User: The target is competence-damage inducible protein from Microbacteriaceae.

Target sequence: MTSELIQRLTQRGMTVAVAESLTGGLLAARLTEVPGASAVFRGGIVAYATDLKHELLGIDSALLEQRGPVDSKVAKLMAVGIANKLSADIGLATTGVAGPDSQGGAEVGTVFIACVGQGSETVEEHHFEGTRNEIRALTVQAALALLARHIN

Starting minibinder: PSERFERLMRRLRRVARELAKLTKGPVKIEVSSDLSTLEFVYYRVLPSGELREVARLVEYAEDHGSPDDALEALVERARAFLEAVRRAQ

Computed backbone of the complex, before any changes:
Amino acid sequence: MTSELIQRLTQRGMTVAVAESLTGGLLAARLTEVPGASAVFRGGIVAYATDLKHELLGIDSALLEQRGPVDSKVAKLMAVGIANKLSADIGLATTGVAGPDSQGGAEVGTVFIACVGQGSETVEEHHFEGTRNEIRALTVQAALALLARHIN
Amino acid sequence: PSERFERLMRRLRRVARELAKLTKGPVKIEVSSDLSTLEFVYYRVLPSGELREVARLVEYAEDHGSPDDALEALVERARAFLEAVRRAQ
């Protein structure tokens, strides 16, 4: 899956950047496992703390205070922010609750994934069940699938 | 979105979480930005870690006259699906 995704991005001359929260760098790691990823992968930011979503990705602090970090609009703005900051054609973002504890009003396994660029924007809301590591891994899998659909 | 829409979304999320906990199968909820298309997708996790789509419930606001009515229909279909899965367990 991932090698085909990198190949398709390369063929189309598109670049991608990632903004990660709960996945903590696993999405970037998965993309960079593929030889040749440097042609399409611009880089990424782990905006793990909520205030860093403002500081690094430009998301309005009032919005983050009102909605919290696990939110569909926040996920979209993370994707927009990383694409702009790293000059990528496509931004891909993950935010959610890996557990074991819930966070704010979001239960463990609630994850938002956003993909923006090339004239479209998609936000997916996922409900995963599993351990902290399983939820993070499922999030990476779902994010890669969304990216594949976005460039299809 | 209306307050009714948000209440219905909370109900849909409850169904999604319950289905995911019961089966360990992930659930995706997708709402288009203009609220015209509402989707509830249930997956199975393959041994490889890949997600295989098992069921996809789709409602269109156009078919119901409003996003709220389409979402209510989707909630009812999702509840029925959860119940069917419970009986099969």
């Amino acid at each position: 899956m991932t090698s085909e995704l990198i190949q398709r991005l390369t063929q189309r001359g598109m670049t991608v950047a990632v903004a990660e929260s709960l996945t903590g760098g696993l999405l970037a790691a998965r993309l960079t496992e593929v030889p040749g990823a440097s042609a399409v992968f611009r880089g990424g930011i782990v905006a793990y703390a909520t205030d860093l979503k403002h500081e690094l990705l430009g998301i309005d602090s009032a919005l983050l205070e009102q909605r919290g970090p696990v939110d569909s609009k926040v996920a979209k703005l993370m994707a927009v922010g990383i694409a702009n900051k790293l000059s990528a054609d496509i931004g891909l973002a993950t935010t959610g609750v890996a557990g074991p504890d819930s966070q704010g009003g979001a239960e463990v396994g609630t994850v938002f994934i956003a993909c923006v660029g090339q004239g479209s924007e998609t936000v997916e809301e996922h409900h995963f069940e599993g351990t902290r590591n399983e939820i993070r891994a499922l999030t990476v899998q779902a994010a890669l699938a969304l990216l594949a659909r976005h460039i299809n | 979105p209306s307050e009714r829409f948000e209440r219905l979304m909370r109900r849909l999320r409850r169904v999604a979480r319950e289905l995911a906990k019961l089966t360990k199968g992930p659930v995706k909820i997708e709402v288009s930005s203009d609220l015209s298309t509402l989707e509830f997708v249930y997956y199975r996790v393959l041994p490889s870690g890949e997600l295989r789509e098992v069921a996809r419930l789709v409602e269109y606001a156009e078919d119901h006259g409003s996003p709220d009515d389409a979402l209510e229909a989707l909630v009812e279909r999702a509840r029925a699906f959860l119940e069917a899965v419970r009986r099969a367990q």

Model: All structures and binding effects here are computed predictions that only experiments could confirm.

User: What does p.Val27Ile do to the binder?

Model: It is predicted to be harmful. Val27, on the binder's first strand, makes a backbone hydrogen bond with target His127, and isoleucine keeps it. The contacts do not explain the cost of the extra carbon. The starting sequence remains the working design.

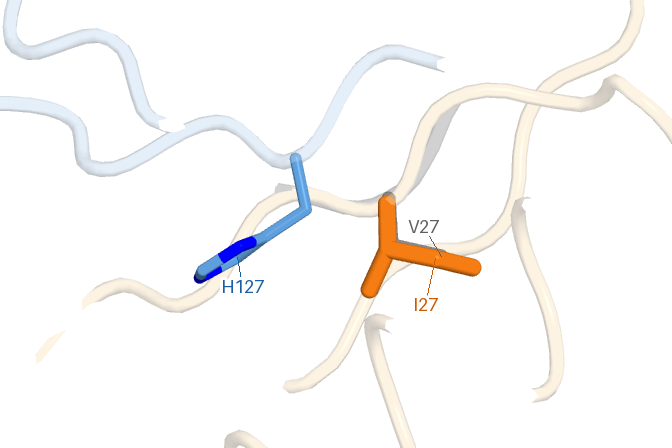
The p.Val27Ile swap beside target His127, with the old side chain gray, the new one orange and the target blue. Only one of the repeated predictions is pictured each time, with dashes for its possible hydrogen bonds; the text counts only contacts that most of the models share.

User: How about p.Arg10Glu?

Model: This swap is predicted to be helpful. Position 10, in the binder's first helix, has no lasting contact with the target as either residue. Reversing the charge might ease repulsion within this arginine-rich helix, but that is an inference. Glu10 joins the working design.

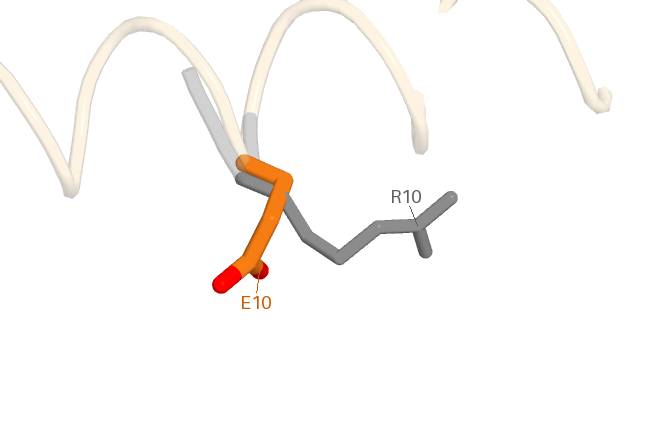
The p.Arg10Glu swap, with no target residue near enough to draw.

User: What happens with p.Ser33Pro?

Model: Proline here is predicted to be harmful. Ser33 lies in a binder loop without a stable target contact, and proline only grazes target Glu121. Its ring restricts the backbone, which may not suit this loop. Serine stays.

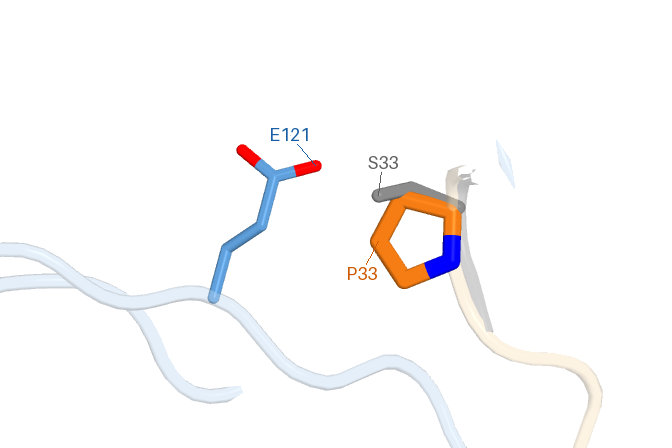
The p.Ser33Pro swap near target Glu121.

User: And p.Glu30Trp?

Model: It is predicted to be very harmful. Glu30, on the binder's first strand, sits near target Glu124, so removing its negative charge looks attractive. With tryptophan, however, the binder has no reliable placement on the target. The large ring may crowd the paired strands, and the swap is dropped.

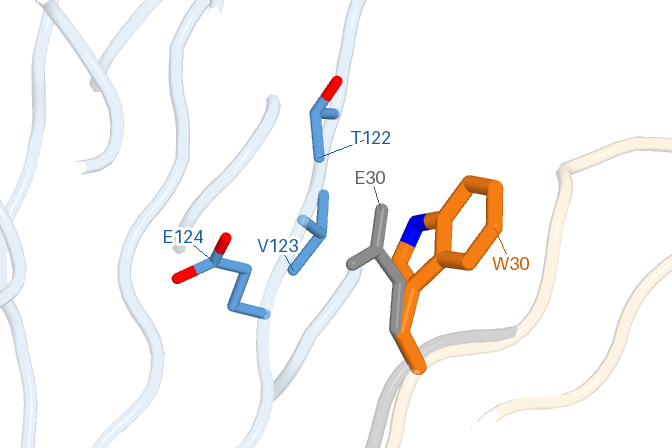
The p.Glu30Trp swap overlaid on the earlier pose, with target Thr122, Val123 and Glu124.

User: What about p.Val27Lys/p.Glu50Leu?

Model: Together they are predicted to be very harmful. In the working design, Val27 pairs its backbone with target His127, while Glu50, on the third strand, brushes target Met1 and Gln141. The variant has no convincing bound arrangement. Lysine favors strands less than valine does and might loosen the pairing, but either swap could be responsible. Neither is kept.

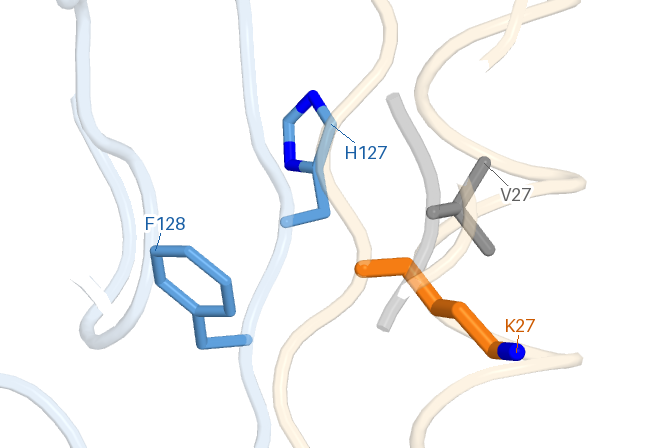
The p.Val27Lys swap overlaid on the earlier pose, with target His127 and Phe128.

User: How does p.Ala16Phe/p.Pro26Leu fare?

Model: This step is predicted to be strongly harmful. Ala16, in the binder's first helix, rests against target His127, and binder loop residue Pro26 lies against target Phe128. With both enlarged, the binder's position becomes uncertain. These spots may have little spare room, though the two effects cannot be separated. Both original residues stay.

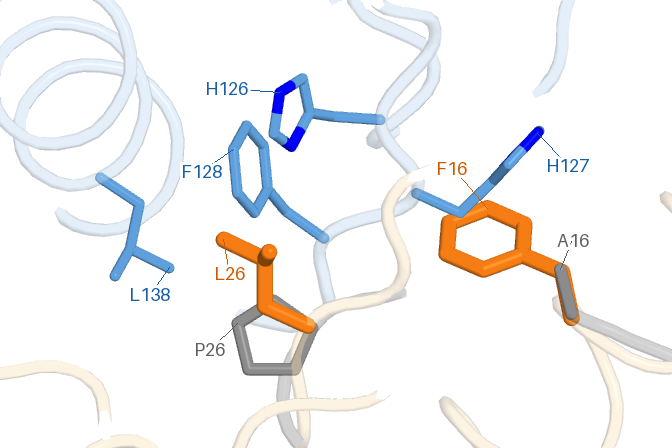
The p.Ala16Phe/p.Pro26Leu swaps overlaid on the earlier pose, with target His126, His127, Phe128 and Leu138.

User: What does p.Ala61Pro do?

Model: It is predicted to be harmless, leaving the design about level. Neither residue makes a persistent target contact from this binder loop, which apparently tolerates a stiffer backbone. With nothing gained, the working design keeps alanine.

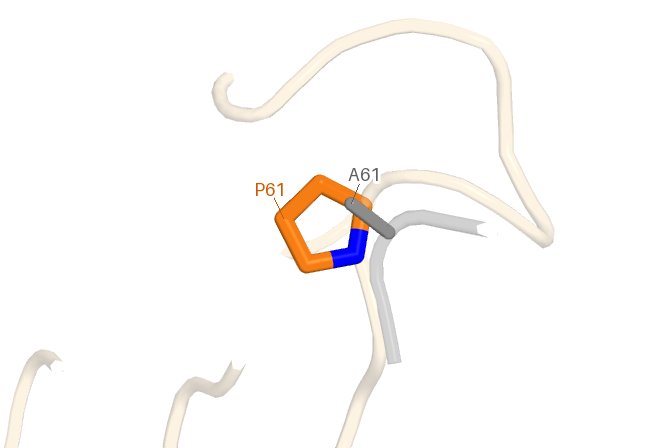
The p.Ala61Pro swap, with no target residue within drawing range.

User: And p.Glu30Gln/p.Leu51Ile?

Model: The pair is predicted to be very harmful. Binder Gln30 replaces the like-charge encounter with a hydrogen bond to target Glu124, and it also lies against target His126. On the binder's third strand, Leu51 only skims target Phe128, Leu138 and Ala142, whereas Ile51 settles against target Glu134 and Leu138.

These contacts sound favorable, but they belong to a different docking arrangement, which may fit less well overall. Neither swap carries forward.

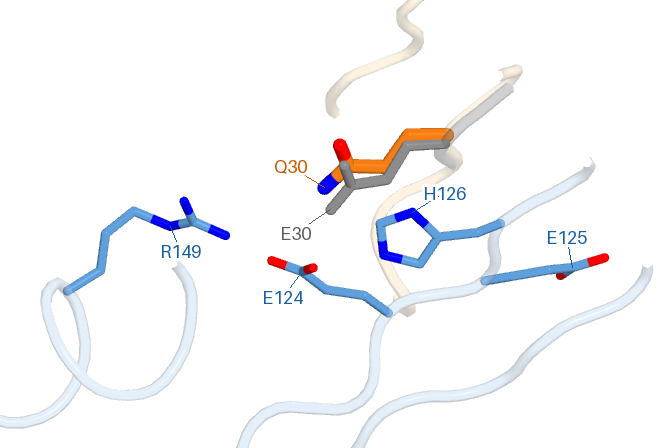
The p.Glu30Gln swap, with the old binder overlaid on the new pose, beside target Glu124, Glu125, His126 and Arg149.

User: What about p.Ala20Ser/p.Glu30Gln?

Model: This too is predicted to be very harmful. Ala20, in the binder's first helix, lightly touches target His127 and Glu129, and binder Glu30 neighbors target Glu124. The variant has no dependable pose from which to read new contacts, and it is set aside. Every variant replacing Glu30 fares badly, suggesting that glutamate is useful despite its acidic neighbor, although glutamine is not tested alone.

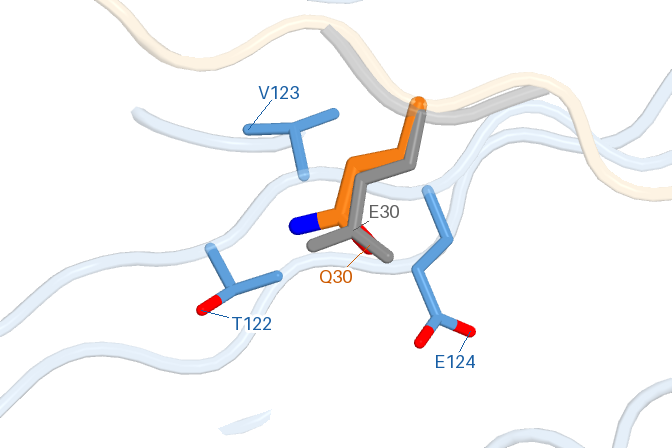
The p.Glu30Gln swap overlaid on the earlier pose, with target Thr122, Val123 and Glu124.

User: What happens with p.Arg17His?

Model: Histidine is predicted to be very harmful here. From the binder's first helix, Arg17 lies against target Glu107 and His127 and forms a salt bridge with Glu107. Histidine still touches Glu107 but loses both the bridge and the His127 contact, probably because it is shorter and mostly uncharged. Arginine stays.

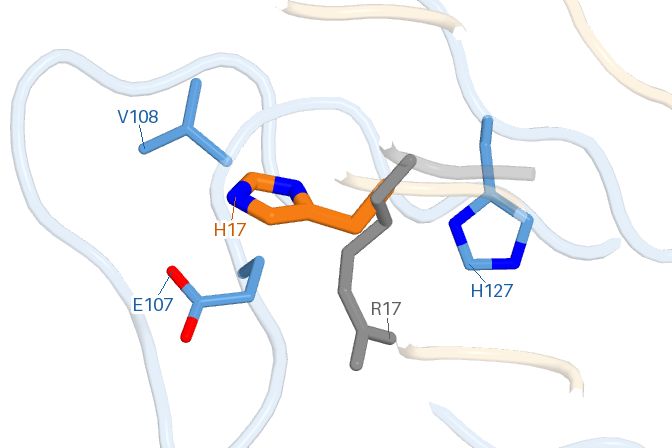
The p.Arg17His swap with target Glu107, Val108 and His127.

User: How about p.Glu50Gly?

Model: The swap is predicted to be strongly harmful. Binder Glu50 has only glancing contact with target Met1 and Gln141, and glycine retains the touch on Gln141. That small difference hardly explains the outcome. Glycine's flexibility may instead destabilize the binder's third strand. The working design keeps Glu50.

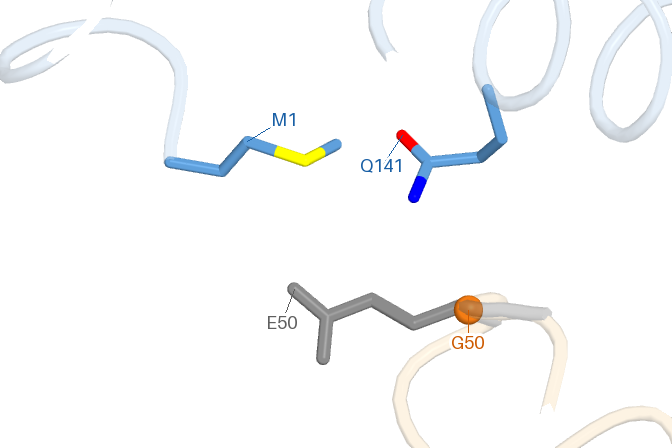
The p.Glu50Gly swap with target Met1 and Gln141.

User: And p.Arg17Ile?

Model: It is predicted to be harmful, though less so than histidine. Binder Ile17 keeps arginine's packing against target Glu107 and His127 but cannot form the salt bridge. The comparison suggests that staying against His127 limits the damage, while arginine's reach or charge adds something more. Arg17 is retained.

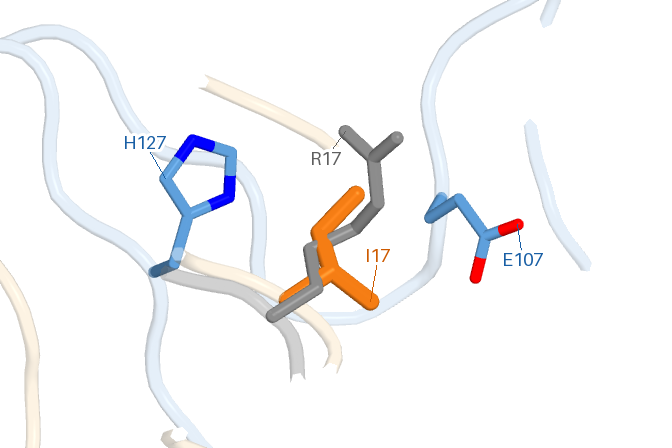
The p.Arg17Ile swap with target Glu107 and His127.

User: What does p.Lys28His/p.Val45Ile do?

Model: This combination is predicted to be very harmful. Lys28, on the binder's first strand, lies along target Glu124 and His126 and forms a salt bridge with Glu124, though it is also near the positive target Arg149. Histidine keeps only the packing against Glu124. On the binder's second strand, Val45 meets target Leu138, whereas isoleucine finds no steady partner.

The binder also shifts, and its Arg17 comes away from target His127. These scattered losses plausibly explain the result without singling out either swap. Both are discarded.

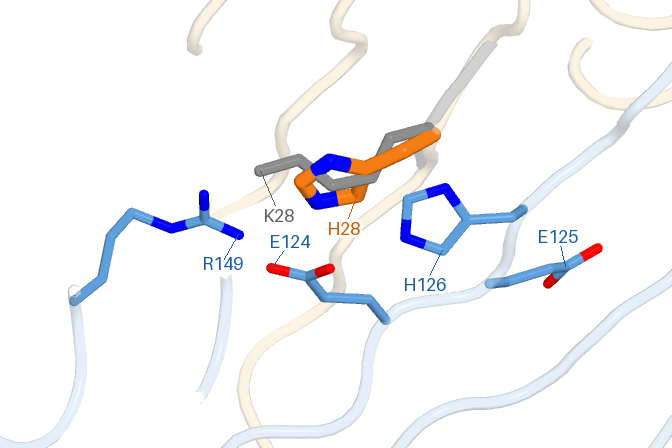
The p.Lys28His swap with target Glu124, Glu125, His126 and Arg149.

User: How does p.Ala20Lys/p.Glu50Ile fare?

Model: It is predicted to be very harmful. Binder Ala20 grazes target His127 and Glu129, and binder Glu50 grazes target Met1 and Gln141. Lysine could in principle pair with Glu129, but no trustworthy bound structure emerges, so the cause is unclear. The working design is unchanged.

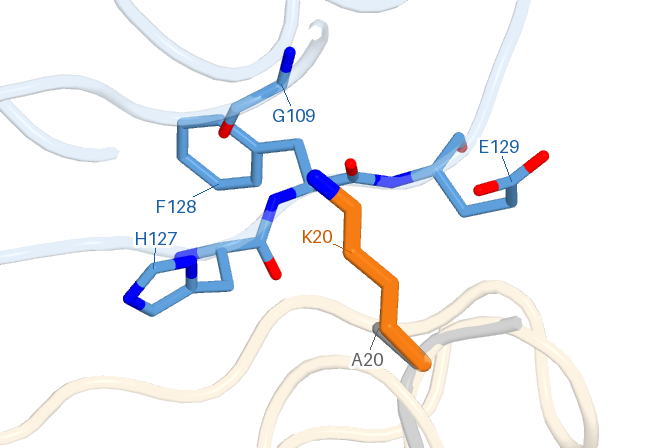
The p.Ala20Lys swap overlaid on the earlier pose, with target Gly109, His127, Phe128 and Glu129.

User: What about p.Arg17Thr/p.Ile29Val?

Model: These swaps are predicted to be strongly harmful. Binder Arg17 reaches target Glu107 and His127, while Ile29, on the binder's first strand, rests against target Glu125 and hydrogen-bonds to it backbone to backbone. With both side chains shortened, the binder cannot be placed with confidence. Losing arginine probably contributes, given the single swaps there, but valine's share is unknown. Neither is adopted.

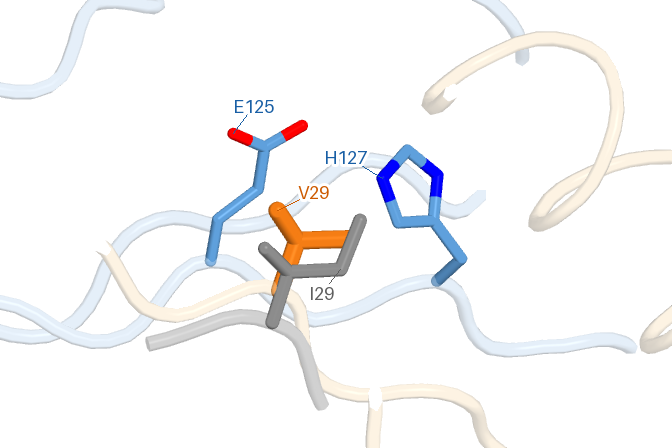
The p.Ile29Val swap with target Glu125 and His127.

User: And p.Leu51Phe/p.Ala80Glu?

Model: This step is predicted to be helpful. Where binder Leu51 only skims target Phe128, Leu138 and Ala142, phenylalanine packs against all of them and target Gln141. Its broad aromatic ring seems to fill this largely hydrophobic patch better. Position 80, in the binder's second helix, has no steady target contact before or after, so Phe51 is the likelier cause, although no variant isolates it.

The gain comes even though binder Arg17 loses its salt bridge to target Glu107. Both swaps enter the working design.

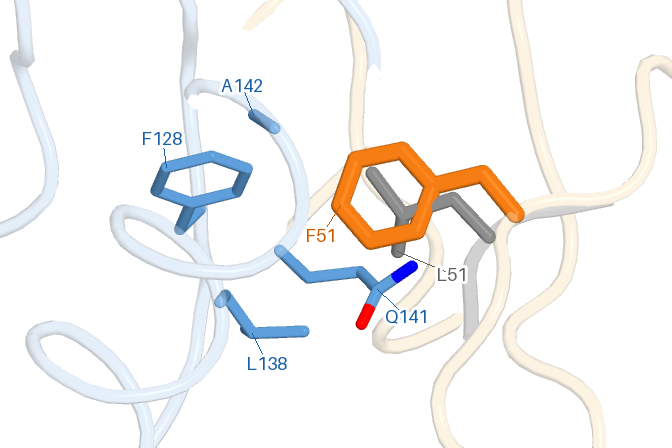
The p.Leu51Phe swap with target Phe128, Leu138, Gln141 and Ala142.

User: Where does that leave the binder?

Model: The best design overall carries p.Arg10Glu/p.Leu51Phe/p.Ala80Glu. It is predicted to be far better than the start, with a confidently modelled interface.

Final sequence: PSERFERLMERLRRVARELAKLTKGPVKIEVSSDLSTLEFVYYRVLPSGEFREVARLVEYAEDHGSPDDALEALVERAREFLEAVRRAQ

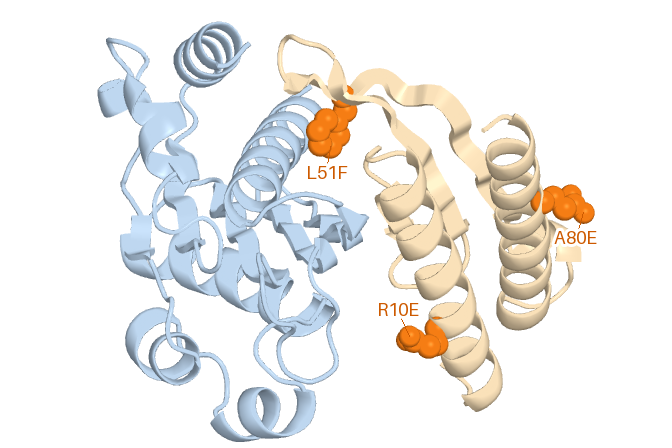
The whole final complex, with the target pale blue, the binder pale orange and the side chains that differ from the start as orange spheres.

User: What does this target want from a binder?

Model: The predictions favor a binder strand that pairs with the target's strand, with backbone hydrogen bonds from binder Val27 to target His127 and from binder Ile29 to target Glu125. Between them, the long, positive Lys28 reaches target Glu124.

From the binder's first helix, Arg13 forms a salt bridge with target Glu125 and joins the small Ala16 and long Arg17 around target His127. Arginine is the best residue tried at 17, although its salt bridge appears dispensable.

The predictions also favor nonpolar cover nearby: binder Pro26 on target Phe128, binder Val45 on target Leu138, and an aromatic ring at binder position 51 spanning both and reaching target Gln141 and Ala142. Away from the contacts, glutamate is favored at binder position 10 and is compatible with the gain at 80.

In the binder, they argue against isoleucine at 27, tryptophan at 30, proline at 33, glycine at 50 and shorter residues at 17. Larger residues at 16, 20 and 26 are suspect, though only from paired swaps. Glu30 and Glu50 are best left in place, since their contacts look easy to improve, yet every variant replacing either is predicted to be much worse.